# Side chains at the interface of a minibinder and yeast YPL276W

The starting design was a 63-residue minibinder with an N-terminal loop and two helices, set against the putative uncharacterized protein YPL276W of Saccharomyces cerevisiae.

Target: MSKGKVLLVLYEGGKHAEEQEKLLGCIENELGIRNFIEEQGYELVTTIDKDPEPTSTVDRELKDAEIVITTPFFPAYISRNRIAEAPNLKLCVTAGVGSDHVDLEAANERKITVTEVTGSNVVSVAEHVMATILVLIRNYNGGHQ

Starting binder: QPIQIKFEVPPSDDPNFQFMLQQFAIAAAIYIFLNPDESKEELAKKVKKLYRRFYKLYEEKNN

Folding the sequences together gives this model.
Amino acid sequence: MSKGKVLLVLYEGGKHAEEQEKLLGCIENELGIRNFIEEQGYELVTTIDKDPEPTSTVDRELKDAEIVITTPFFPAYISRNRIAEAPNLKLCVTAGVGSDHVDLEAANERKITVTEVTGSNVVSVAEHVMATILVLIRNYNGGHQ
Amino acid sequence: QPIQIKFEVPPSDDPNFQFMLQQFAIAAAIYIFLNPDESKEELAKKVKKLYRRFYKLYEEKNN
């Protein structure tokens, strides 16, 4: 029995994935993240279908998800309405810059941790992820400080 | 003092390396979230291991 569900929103590589068998980051080439998530005891669901709200696969699968992972190129908007329909959601991870696609006020009201990571500098990414997660976990009630 | 984490870094404009960094960062964020009581020192060790794991997968795909 799984501990819960992780929803991973990816883009479709399509022709690029066909022409570049080593292309990663798309639905066709997930690189190791599935095995990691399943080792933590979670079910991973992946999709490219994020629009339109409220009828997309994201809308259906987010309802019982505990963690959602989005990417910067084709962001799935984690709107106030989507948050309201996702009572188990506890963590939004954005692989990239910014959180404009996440309603931070709604997330803070629900005590959902929102974190941002970049892929351009490994040392900086690891340090930022650690610092951001610790700050958000400890200060989620004071998210306007 | 901040925890310092050192990794080997290939050229930054390789799209597959950038994707590996994203996957590593996502895994690290999830691990940290799931283990809120671990010390900063233990988290750094685990994050290092996660980086090596994902970097090895990246190397296998590119060689």

Helix 1 supplied most of the interface. Its I26, I30 and F33 lay on a largely hydrophobic target surface that included helix residues I33 and F36 and strand residues I67, I69, L91 and V93. Helix 2 covered target L31 and F36, and its R53 formed a salt bridge with target E39. All structures and binding changes described here were computed, not observed in experiments.

Each trial was compared with the reference, the best design up to that point. Mutations always refer to the binder.

## Helix 1 and its flanking loops

In trial 1, the predicted consequence of Q22L was essentially preserved binding. Leucine lay against target A95, as glutamine had. The binder shifted, bringing its N-terminal loop to target R138 while its Q23 and A25 lost their packing, so gains and losses may have cancelled. The starting design remained the reference.

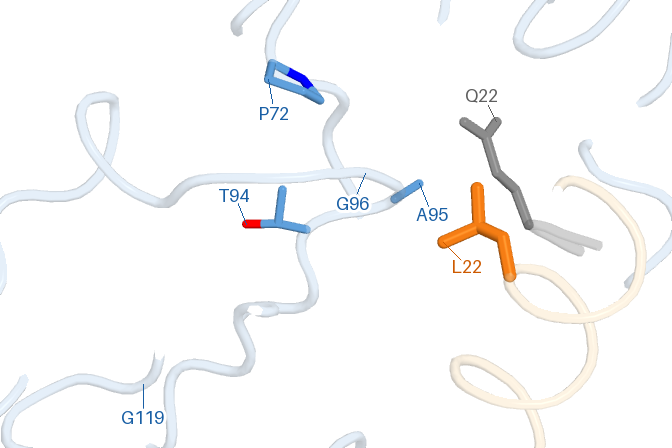
Q22L near target P72, A95 and G119, with the old side chain gray, the new one orange and target residues blue. The close-ups each come from a single predicted structure, whose polar contacts are dashed; a bond that most other predictions lack is treated as absent in the text.

For trial 2, the prediction was that A29N+N35H made the design bind no differently. In helix 1, A29 had only grazed target T115, whereas asparagine hydrogen-bonded to target H128 and T132 in a shifted pose. Loop position 35 went from no stable contact to brushing target Q40. The new hydrogen bonds may only have repaid the cost of taking polar groups out of water, and neither mutation was kept.

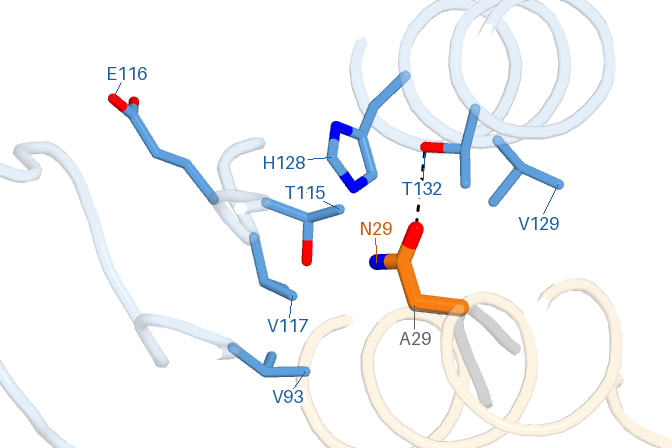
A29N beside target T115, H128 and T132.

Edited by F7V+A29N in trial 3, the binder was expected to bind about as strongly. Loop residue F7 had lacked a steady partner, while valine met target V129 and formed backbone hydrogen bonds with target E116 and T118. Binder N29 rested on target T115. Valine suits extended backbones, but ordering a loop costs entropy, which may have offset the added contacts. The reference stood.

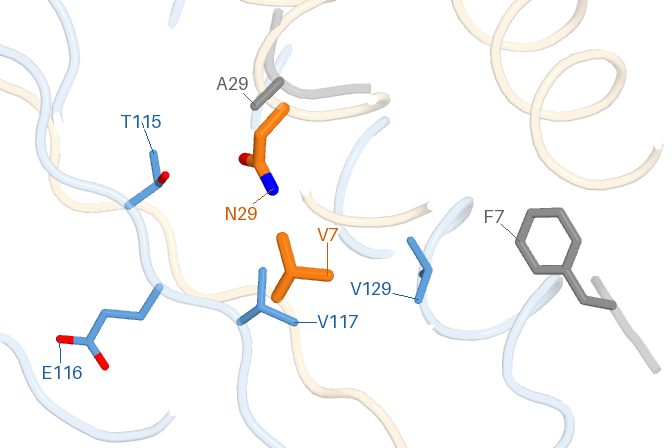
F7V+A29N near target T115, E116, V117 and V129, with the old binder laid onto the new pose.

## The middle of helix 1

The computed consequence of Q23M+A29N, trial 4, was strengthened binding, and this became the reference. Binder Q23 had packed against target L31 and I33; methionine only skimmed these and E30. Position 29 stayed in marginal contact with target T115. The contacts did not explain the gain, although removing a polar amide from beside hydrophobic side chains may have helped.

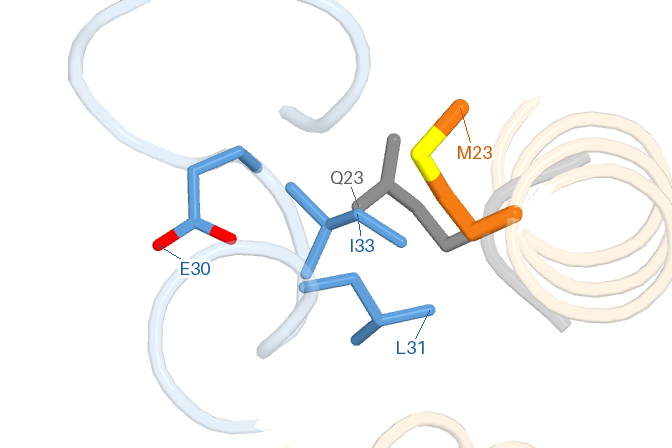
Q23M beside target E30, L31 and I33.

In trial 5, A25Q made the design bind better in the prediction, and it was carried forward. Alanine had touched target V117. Glutamine kept that contact, reached target V125 and hydrogen-bonded to the backbone of target T118. Its length and polar tip plausibly suited this junction of strand and loop. The pose also moved, bringing binder F7, V9 and F17 onto target V122, so the benefit need not have been local.

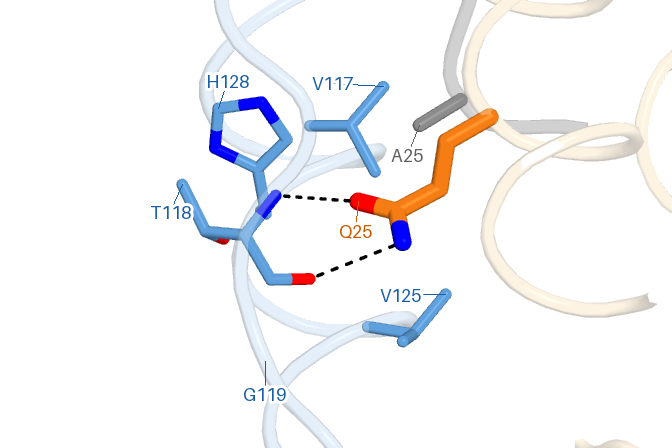
A25Q among target V117, T118 and V125.

With I30F+E38W in trial 6, the binder was predicted to bind less strongly, and both mutations were dropped. Binder I30 had fitted against target F36 and I67; phenylalanine also reached target V6, I37 and I69. Loop residue E38 had grazed target I137, while tryptophan found no lasting partner. The binder moved, and its I5 and F7 lost contacts. The ring at 30 may have been too bulky, or the tryptophan unfavorably exposed.

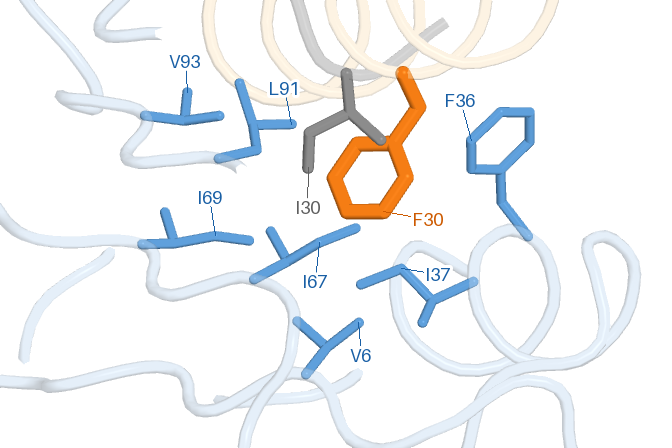
I30F among target V6, F36, I37, I67 and I69.

Trial 7 was the reversion N29A, and its modelled consequence was preserved binding. In the reference pose, asparagine hydrogen-bonded to target T115 and the backbone of E116; alanine merely brushed target T115, T132 and L136. Those bonds therefore seemed to add little net benefit. This pointed toward Q23M as the useful mutation in trial 4, although the background now differed. The reference kept N29.

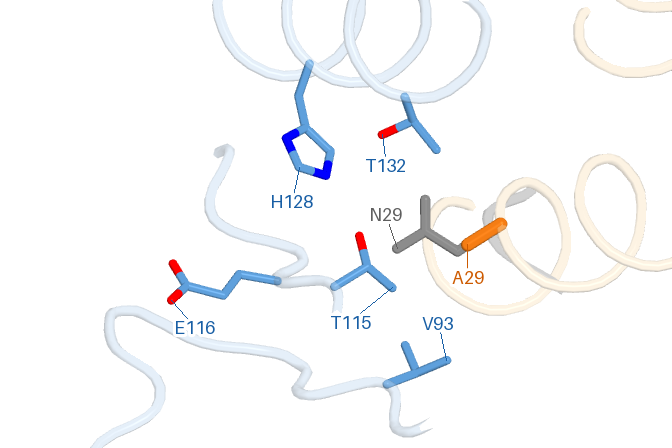
N29A near target T115, E116 and T132.

## Along helix 1 and into helix 2

According to the prediction for trial 8, M23E+F33Y made the design bind no differently, leaving the reference in place. Binder M23 lay against target L31 in the reference, and glutamate contacted both L31 and I33. At binder position 33, tyrosine kept target K90 and L91, exchanged T113 for I67 and hydrogen-bonded to E66. The pose shifted too. The new bond might have offset the cost of a charge near hydrophobic residues, or both mutations might have been neutral.

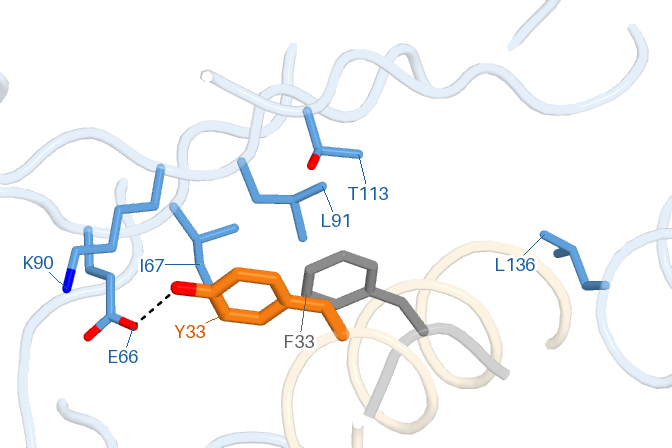
F33Y beside target E66, I67, K90 and L91.

Given Q25M+K40E in trial 9, the binder was expected to bind less strongly, and the pair was discarded. Methionine touched target T132, giving up glutamine's packing against target V117 and V125 and its hydrogen bond to T118. In helix 2, position 40 lost target I133, kept I137 and gained a salt bridge with R138 as the pose moved. Losing the glutamine contacts was a plausible cause, but the charge reversal was not tested separately.

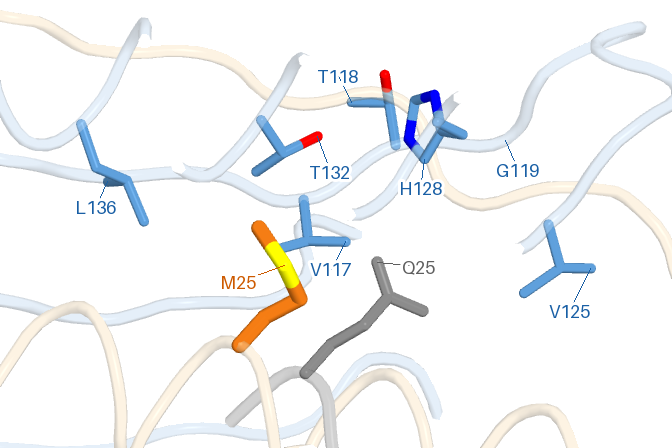
Q25M near target V117, T118, V125 and T132.

## The N-terminal loop and position 22

In trial 10, the predicted consequence of K6E+Q22L was slightly strengthened binding, and this variant became the reference. Loop residue K6 had made no stable contact, whereas glutamate lay against target T132 and L134. With a shift in pose, binder position 22 left target V117 for T71, P72, F73 and A95, a largely nonpolar patch that seemed to suit leucine. Q22L alone had been neutral in trial 1, so the gain could have reflected K6E, the changed background or their combination.

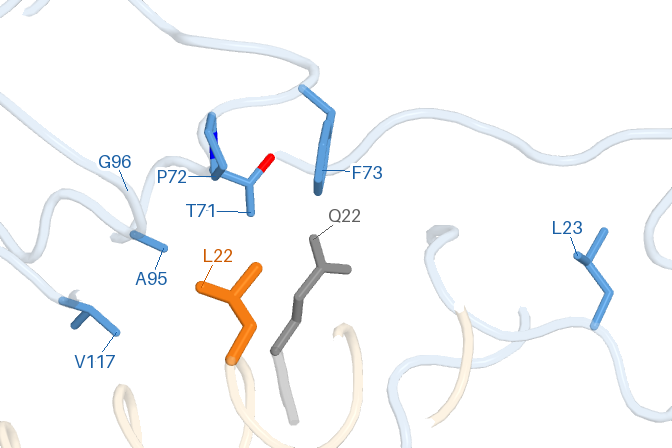
Q22L among target T71, P72, F73 and A95.

For trial 11, Q1S+F7V left predicted binding about the same, and neither mutation was retained. Serine, like glutamine, only brushed target I137. Binder F7 had skimmed target A131, T132 and I133, while valine packed against I133 and formed a backbone hydrogen bond with A131. In the shifted pose, binder N16 lost its hydrogen bond to target K22. As in trial 3, new backbone pairing brought no clear advantage.

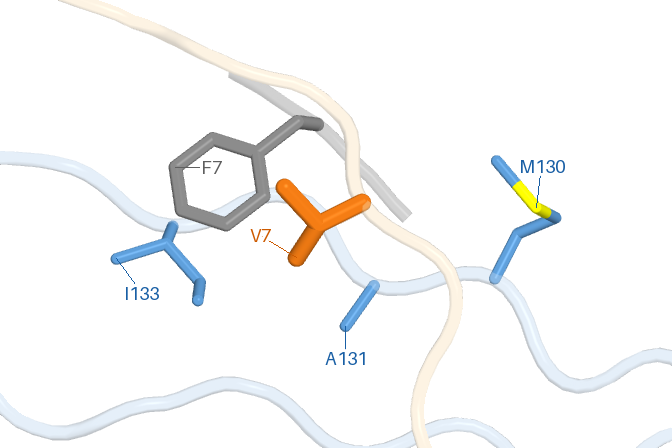
F7V near target M130, A131 and I133, with the old binder superimposed on the new pose.

Edited by I3V+F7V in trial 12, the binder was predicted to bind less strongly, so the reference stood. Binder I3 had lightly touched target V135, L136 and I137; valine instead met target T113 and paired with the backbone of V114. Binder V7 lay against target M130 and I133. This relocation came with lost contacts between binder F19 and target L10 and E30, a possible cause of the decline. F7V had been tolerated in other pairs, which cast suspicion on I3V without isolating it.

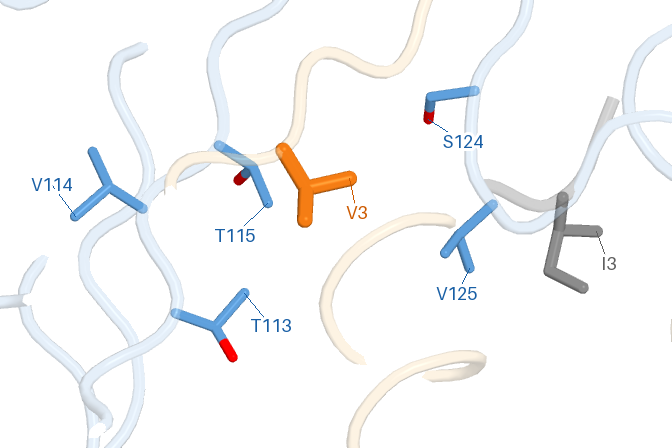
I3V near target T113, V114 and T115, with the old binder overlaid on the new pose.

## The target-facing side of helix 1

The computed consequence of N29I+L34M, trial 13, was greatly weakened binding, and the pair was rejected. Binder N29 had made only glancing contacts in this reference, whereas isoleucine pressed against target V93 and T115. Methionine at 34 kept leucine's partners, target Q40 and Y42. The pose shifted, and binder F19 again lost target L10 and E30. A β-branched side chain at 29 may have disturbed the seating of the helix, but L34M could also have contributed, and the contacts did not account for so large a loss.

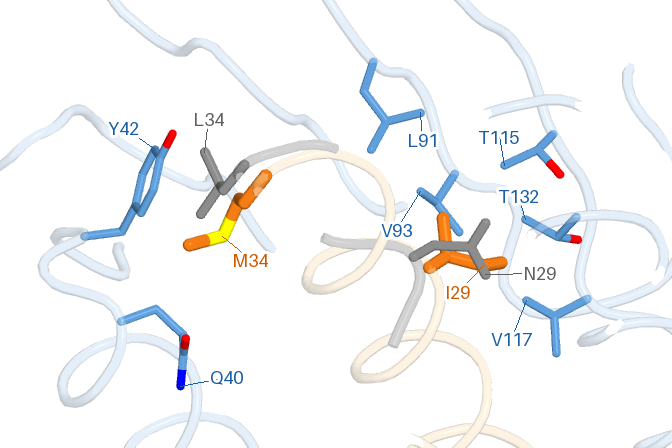
N29I+L34M beside target Q40, Y42, V93 and T115.

With M23Y in trial 14, the binder was expected to bind about as strongly, and the reference was retained. Methionine had rested on target I33. Tyrosine kept that contact, added target G25 and E30, and hydrogen-bonded to the G25 backbone. Binder N16 lost its bond to target K22 and binder F19 lost target L10, perhaps cancelling the local gain.

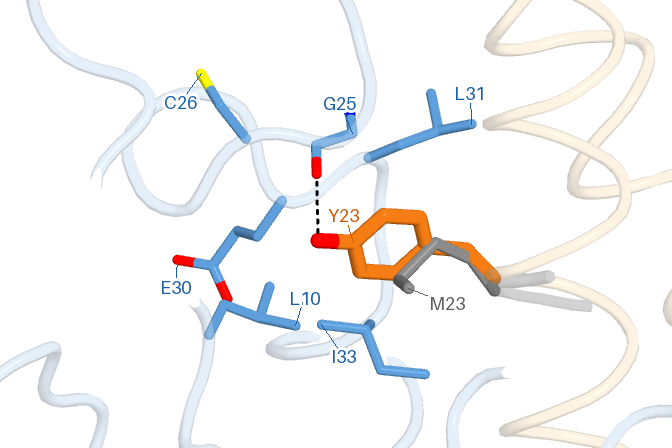
M23Y among target G25, E30 and I33.

## The interface as a whole

The best design was that of trial 10, carrying K6E+Q22L+Q23M+A25Q+A29N. It was predicted to bind far better than the start, and its interface was modelled with confidence.

Final binder: QPIQIEFEVPPSDDPNFQFMLLMFQIAANIYIFLNPDESKEELAKKVKKLYRRFYKLYEEKNN

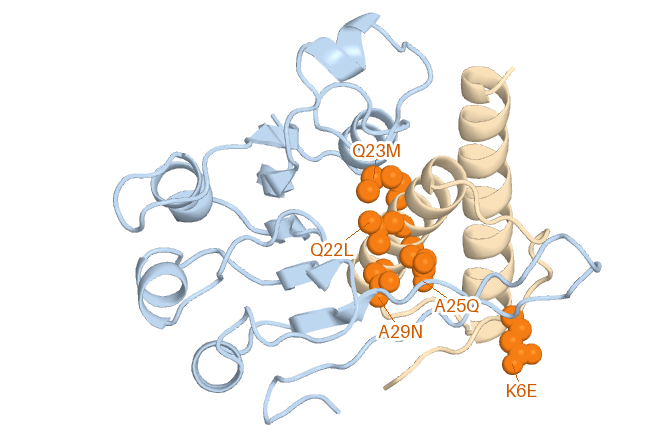
The final complex, with the target pale blue, the binder pale orange and side chains that differ from the start as orange spheres.

The predictions favored a hydrophobic face on helix 1: F19 against target L24 and L31, I26 and I30 over target I69 and its neighbors, and an aromatic residue at 33 beside target K90 and L91. Helix 2 added L50, F54, L57 and the R53 salt bridge. Most of these positions were never varied, so their roles were inferred from contacts alone.

Among the varied binder positions, the clearest preference was for glutamine over alanine at 25, near target V117. Leucine at 22 with glutamate at 6 gave a slight predicted gain. Methionine served at 23, where tyrosine did about as well, and position 29 accepted alanine or asparagine. The combinations to avoid were I30F+E38W, Q25M+K40E, I3V+F7V and above all N29I+L34M. Added local contacts often brought no predicted benefit when others were lost elsewhere along the interface.